# Replacements in a minibinder against a bacterial histidine kinase

The target is a bacterial histidine kinase: MSDFSGRNPAIILVEDEPDILIILHRLMRDLTGGYDIITVNSGADALAQIALRRVPLVITDYNMPGMNGLQLAAAIKETSPDTSVVMITAYATPELEKRAREQRIDYYLPKPFPLDRLEQIVRDVLRK

The starting minibinder is: MSIEDKEILIIIKRIRKLEKEIAKAQKELDKDPDDDDIKEKLVELKNNLEFLMMVLPRFLRQKARSQ

This is the structural model for those sequences.
Amino acid sequence: MSDFSGRNPAIILVEDEPDILIILHRLMRDLTGGYDIITVNSGADALAQIALRRVPLVITDYNMPGMNGLQLAAAIKETSPDTSVVMITAYATPELEKRAREQRIDYYLPKPFPLDRLEQIVRDVLRK
Amino acid sequence: MSIEDKEILIIIKRIRKLEKEIAKAQKELDKDPDDDDIKEKLVELKNNLEFLMMVLPRFLRQKARSQ
């Protein structure tokens, strides 16, 4: 996976609810000049996109049917260890946070989170 | 209707839906105050609502700038 010439690098947004994906896409569009923003509604589709192009950042919800955000992060870290993973959850518990650390999730964001924090995370990952 | 107007309407409709779901879950909890599943659901709904209340002003400002 050393050469993806001719394609912009991508940020992947993973969320099973279409209305939430629209909101997330809009929030990210203003932050990420030079990157494609790809929205998918499953972990399997996220992994397929990672195989096709450079993906420095995945933002995923935890609570999804099938492959949840923790399972997705584990698969990403195994196949694309340079990809940073942000996991978002509406119900944060100490157990979930511990599991996120064990799966090497780079950023764990309980809702509600300040939008400036998401913006700073994106800038840090993308090294502007 | 513009894309920005549609995005704002999606946020408002989801806020209203969450408010209705919170009211319903609160009534269920009042009937069964020790139900941990209802307590957890209520926390999740309130956190989602609070998040969208923070998001809406950002979208309103972006629409004003694009005019």

Every structure and binding effect described here is a computer prediction, not a measurement.

## Trial 1: N47W, M54I

On binder helix 2, N47 hydrogen-bonds to the target's A90 backbone, and both N47 and M54 touch target P112. What do N47W and M54I do?

The predicted effect is strongly negative, and no reliable pose emerges. Tryptophan may be too bulky so near the target's backbone. The starting design remains the incumbent, the best design so far.

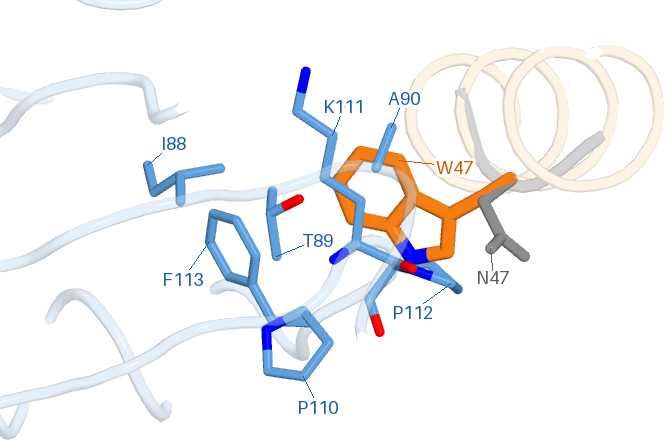
N47W overlaid on the earlier pose near target A90, K111 and P112, with the old side chain gray, the new orange and target residues blue. The close-ups each come from a single predicted structure, whose polar contacts are dashed; the discussion ignores those that don't recur across predictions.

## Trial 2: V43T, Q62E

On helix 2, V43 rests against target Y91, while Q62 grazes target R26 and D30. How do V43T and Q62E fare?

They are computed to be favorable and enter the incumbent. T43 keeps the Y91 contact, and E62 forms a salt bridge with R26, a plausible source of the gain.

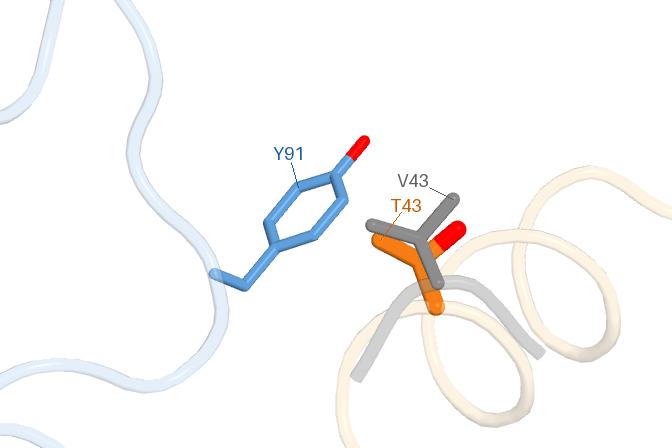
V43T beside target Y91.

## Trial 3: I10W, R14N, N48Q, F51W

On helix 1, I10 touches target D19, I22 and I23, and R14 pairs with target E17. On helix 2, N48 hydrogen-bonds to target K111, and F51 covers target K111–F113 and L115. What follows from I10W, R14N, N48Q and F51W?

The predicted effect is negative. Q48 and W51 add hydrogen bonds to target D19 and F113, respectively, but N14 loses the E17 salt bridge. That loss, with reduced packing elsewhere, may outweigh them.

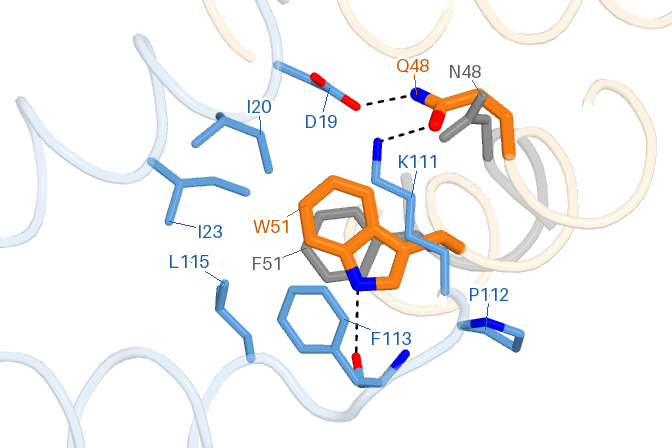
F51W and N48Q near target D19, K111 and F113.

## Trial 4: E7W, E44S, N48L, R58H

E7 (helix 1) and R58 (helix 2) form salt bridges with target R26 and E119. E44 lies against target A90 and Y91, and N48 bonds to target K111. What happens with E7W, E44S, N48L and R58H?

The set is computed to be highly unfavorable, leaving the binder's placement uncertain. Removing several polar interactions together is a likely cause.

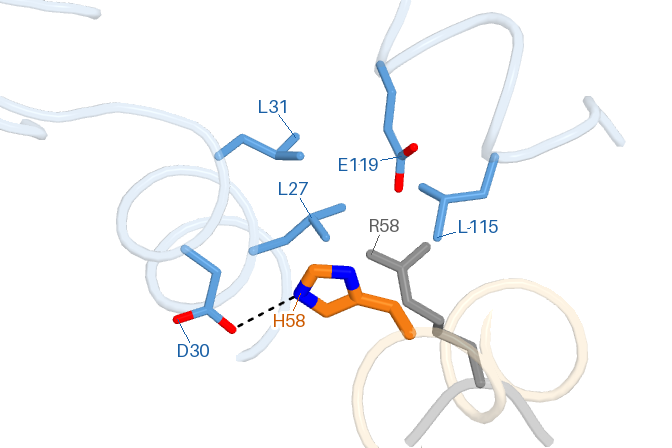
R58H near target L115 and E119.

## Trial 5: E7Y, T43V

Binder E7 pairs with target R26, and T43 touches target Y91. Do E7Y and the reversal T43V help or hurt?

Their predicted effect is negative. V43 still meets Y91, and Y7 lies against target I22 and R26, but the salt bridges from binder positions 7 and 62 both vanish. Aromatic packing seems a poor substitute for charge pairing here.

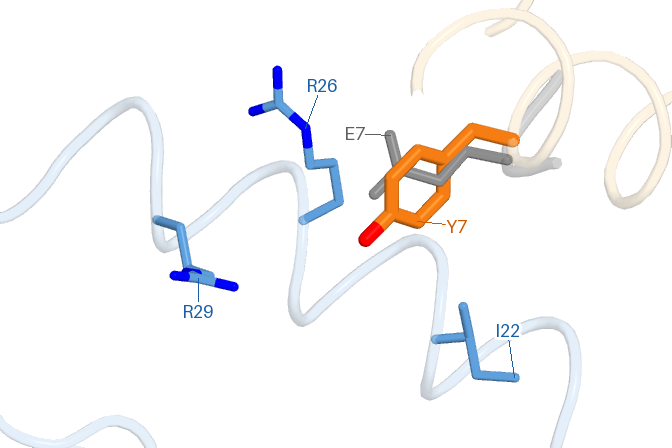
E7Y near target I22, R26 and R29.

## Trial 6: I8E, R14Q, N48T, R58L

I8 on helix 1 has no lasting target contact, while R14, N48 and R58 have polar partners in target E17, K111 and E119. What comes of I8E, R14Q, N48T and R58L?

The predicted effect is neutral, so the incumbent stays. Those polar links disappear, but Q14 hydrogen-bonds to target D19 and touches I20 and I23, while binder K13 pairs with D19. Gains and losses may cancel.

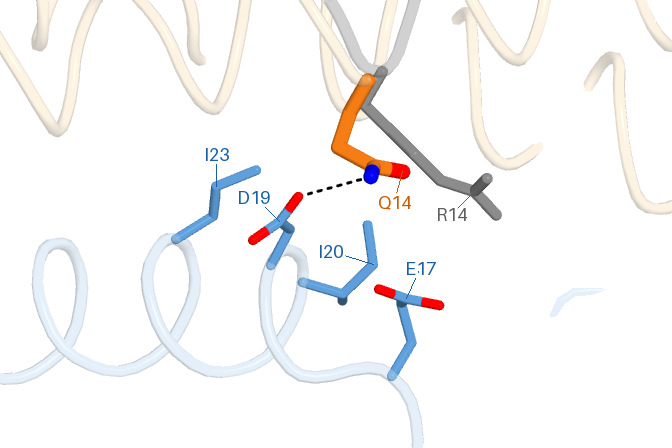
R14Q near target E17, D19, I20 and I23.

## Trial 7: R14K, M54Q

Binder R14 pairs with target E17, and M54 leans on target P112. What do R14K and M54Q change?

They are computed to be neutral and are not retained. K14 preserves the salt bridge. Q54 trades P112 for a hydrogen bond to the target's F113 backbone and contact with L115, apparently an even exchange.

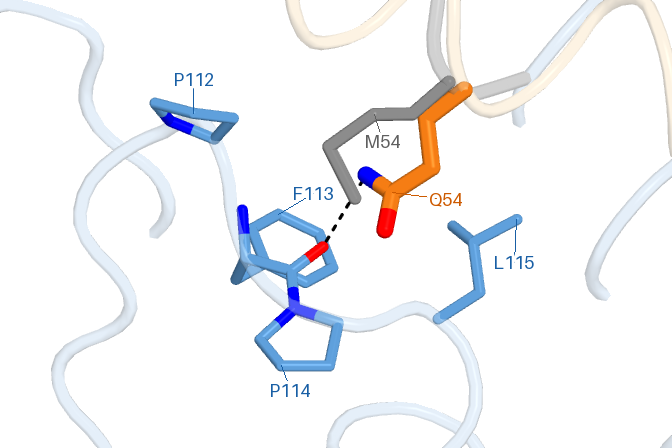
M54Q near target P112, F113 and L115.

## Trial 8: I11A, E40K, M54Q, V55I

I11 on helix 1 touches target I23; E40, M54 and V55 on helix 2 touch target Y91, P112 and L115, respectively. How do I11A, E40K, M54Q and V55I perform?

The predicted effect is positive, and all are carried forward. A11 and K40 keep their partners, Q54 bonds to the target's F113 backbone, and I55 spans target I23, L27 and L115. Better filling of this hydrophobic patch may offset binder R58 losing its salt bridge, though no replacement is tested alone.

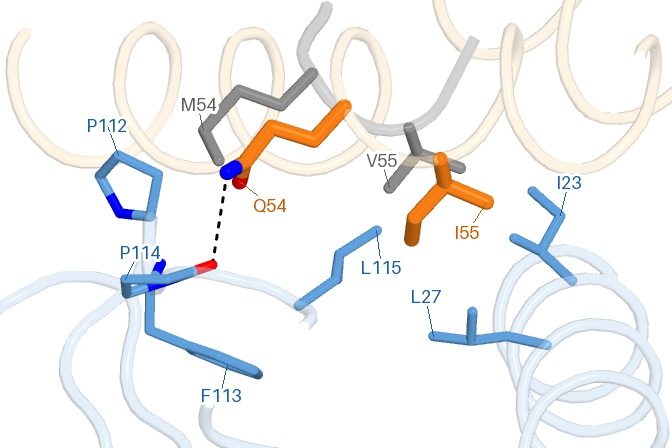
M54Q and V55I near target I23, L27, F113 and L115.

## Trial 9: I10V, N48T, E50A, R58L

Binder I10 touches target D19, I22 and I23. On helix 2, N48 bonds to target K111, E50 meets target P112, and R58 now only skims the surface. What results from I10V, N48T, E50A and R58L?

This combination is computed to be favorable and becomes the incumbent. V10 and A50 keep their contacts, T48 loses the hydrogen bond, and L58 settles against target L115. Leucine plausibly suits that nonpolar neighbor better than an unpaired arginine.

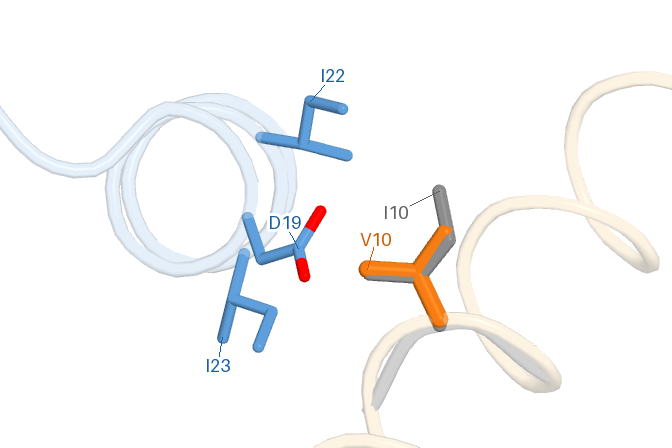
I10V near target D19, I22 and I23.

## Trial 10: A11S, E44Q, F59L, E62D

Binder A11 touches target I23, and E44 meets target A90 and Y91. Late in helix 2, F59 covers target I23, R26 and L27, while E62 brushes R26 and D30. What about A11S, E44Q, F59L and E62D?

The predicted effect is strongly negative. Q44 keeps its contacts and D62 pairs with R26, but L59 loses I23 and L27, and S11 scarcely reaches I23. Thinner hydrophobic packing probably contributes.

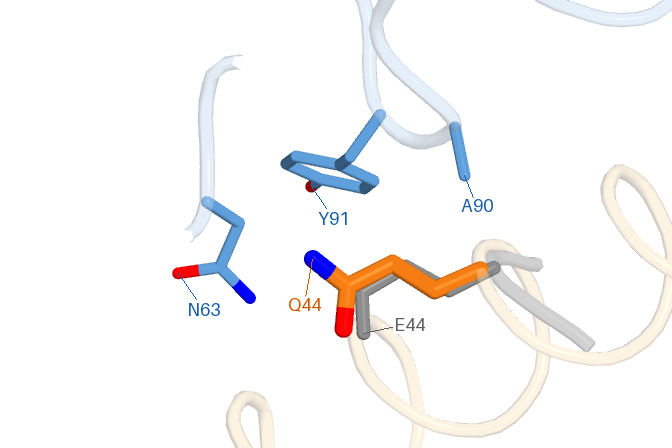
E44Q near target N63, A90 and Y91.

## Trial 11: E44D, E62F

Binder E44 sits against target A90 and Y91, and E62 lightly contacts target R26 and D30. Where do E44D and E62F lead?

The pair is computed to be very unfavorable. D44 retains its partners, F62 lies against D30, and binder F51 loses target P112. These modest shifts do not readily explain so large an effect.

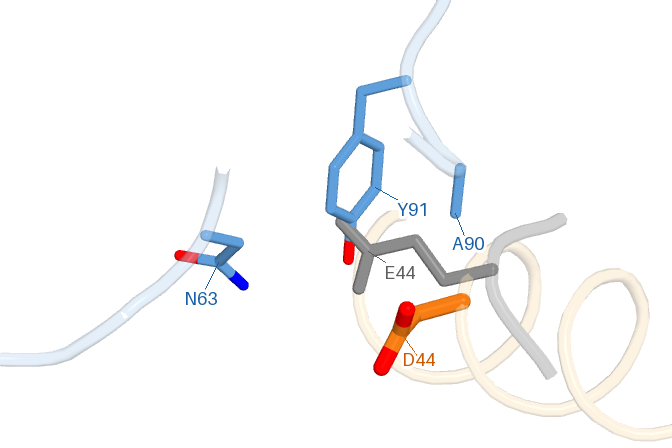
E44D near target N63, A90 and Y91.

## Trial 12: K13N, R14K, P57G

K13 (helix 1) and P57 (helix 2) lack stable target contacts; R14 pairs with target E17 and touches D19 and I20. What is the effect of K13N, R14K and P57G?

The predicted effect is positive, and all join the incumbent. K14 keeps the same partners, while N13 and G57 remain unengaged. Binder K17 and E62 gain salt bridges to target D19 and R26, so the benefit may be indirect, perhaps through removing a proline from a helix.

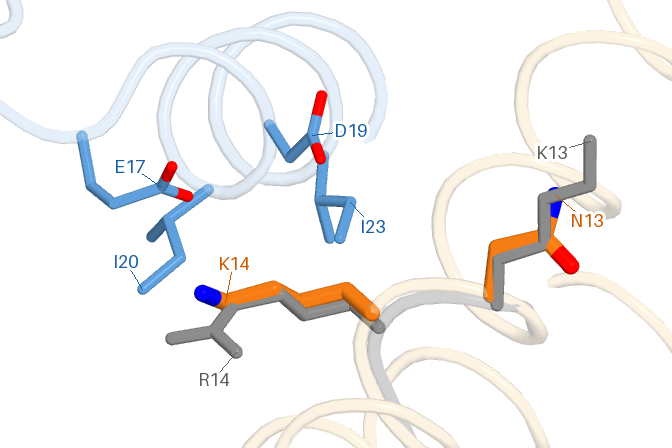
R14K and K13N near target E17, D19 and I20.

## Trial 13: E7D, Q54I, L58I

Binder E7 bridges target R26 and R29, Q54 bonds to the target's F113 backbone, and L58 touches target L115. How does the design respond to E7D, Q54I and L58I?

The change is computed to be strongly unfavorable. I58 keeps L115, but the shorter D7 loses R29, and the I54 side chain cannot hydrogen-bond. Both losses probably matter, as may binder I55 leaving L115.

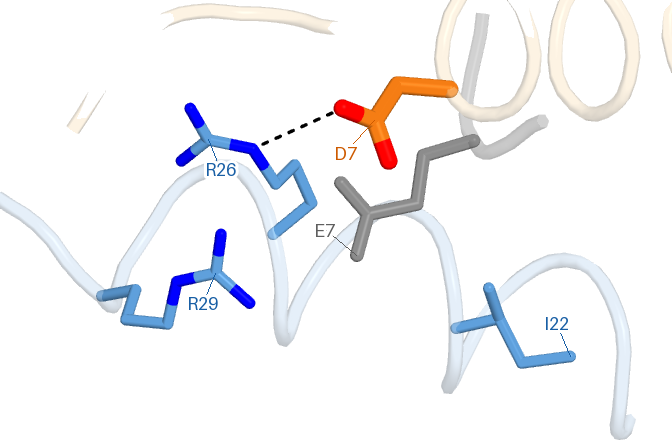
E7D near target R26 and R29.

## Trial 14: E4K, V10F, E44S, N47D

On helix 1, E4 makes a backbone hydrogen bond with target R26, and V10 touches target D19, I22 and I23. E44 meets target A90 and Y91, and N47 bonds to the A90 backbone. What do E4K, V10F, E44S and N47D bring?

A large negative effect is predicted, with no dependable pose. Possibly phenylalanine crowds the target helix, or aspartate fails to replace asparagine as a hydrogen-bond donor.

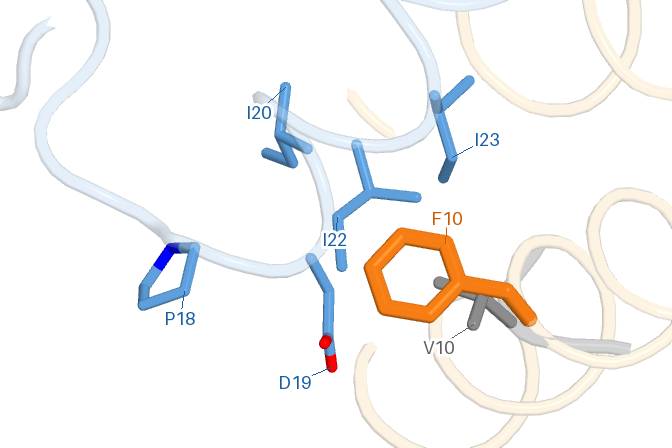
V10F overlaid on the earlier pose near target D19, I22 and I23.

## Trial 15: L52I, E62V

On helix 2, L52 touches target I23, and E62 pairs with target R26 while lying near the like-charged D30. Do L52I and E62V make a difference?

They are computed to be highly unfavorable. I52 shifts to target I20, V62 meets target D30 and L31, and binder N47 loses packing. The R26 salt bridge may be worth more than relief from D30 repulsion.

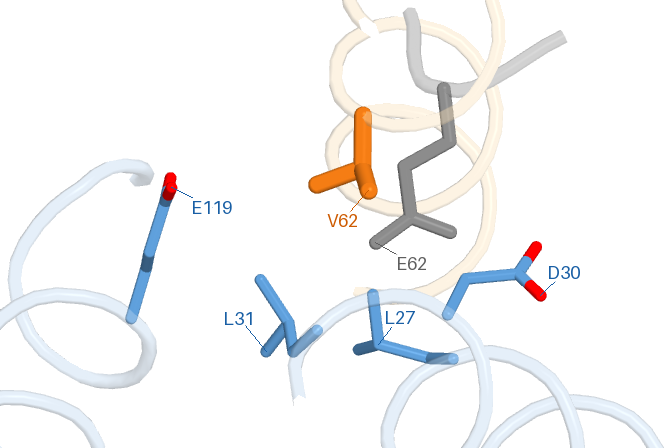
E62V near target D30 and L31, with the old binder overlaid on the new pose.

## Trial 16: K40I, E44D, L52A, F59H

Binder K40 and E44 touch target Y91, while L52 and F59 share target I23. How do K40I, E44D, L52A and F59H turn out?

The predicted effect is strongly negative, and the binder cannot be placed with confidence. Small alanine and polar histidine probably cover the hydrophobic patch poorly.

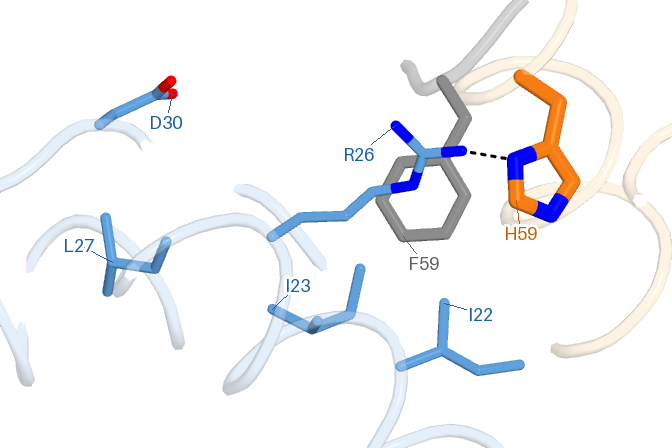
F59H near target I23, R26 and L27.

## Trial 17: K24E, A25T

Neither K24 nor A25 on binder helix 1 consistently contacts the target. What do K24E and A25T do?

They are computed to be neutral, and the incumbent stands. Both new residues also stay off the interface, which likely explains the result.

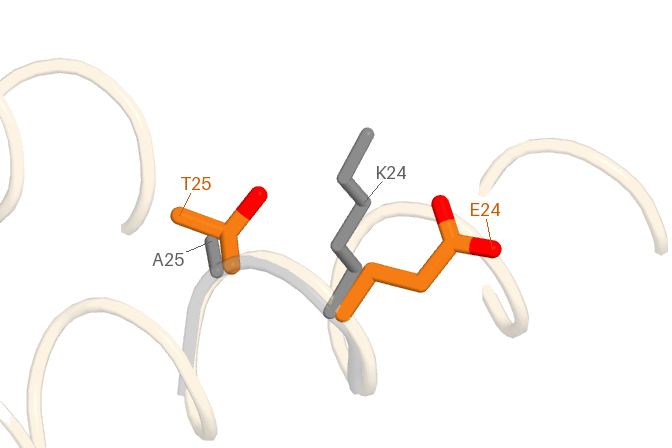
K24E and A25T, with no target residue close enough to draw.

## The final design and what the target wants

The best design comes from trial 12 and accumulates the replacements of trials 2, 8, 9 and 12. Relative to the start, their predicted effect is strongly positive, and the interface is modelled with confidence.

Its sequence is: MSIEDKEILVAINKIRKLEKEIAKAQKELDKDPDDDDIKKKLTELKNTLAFLMQILGLFLREKARSQ

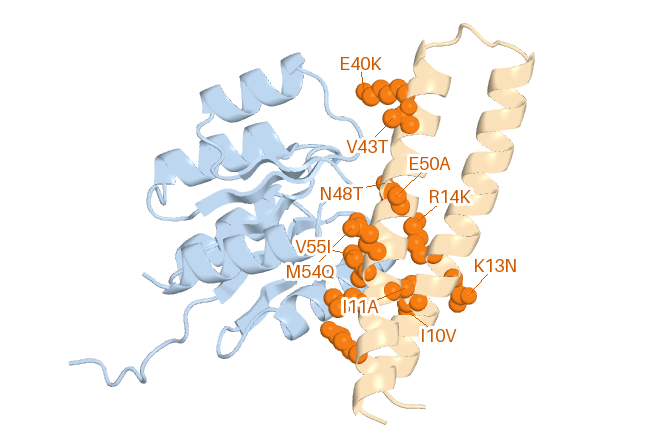
The final complex, with the target pale blue, the binder pale orange and side chains that differ from the start as orange spheres.

The predictions favor a hydrophobic center, with binder V10, A11, L52, I55, L58 and F59 covering target I23, L27 and L115, and F51 against the target's K111–F113 loop. Nearby, they favor amides at binder positions 47 and 54, which hydrogen-bond to the target backbone at A90 and F113, while binder K40, T43 and E44 rest on target Y91. At the edges they favor complementary charges: binder E7 and E62 for target R26, E7 also for R29, and binder K14 and K17 for target E17 and D19.

Because replacements come in groups, individual preferences remain inferences. Still, the predictions argue against aromatic bulk at binder positions 10 and 47, losing glutamate at 7, 44 or 62, isoleucine at 54, and disturbing the packing of L52 and F59.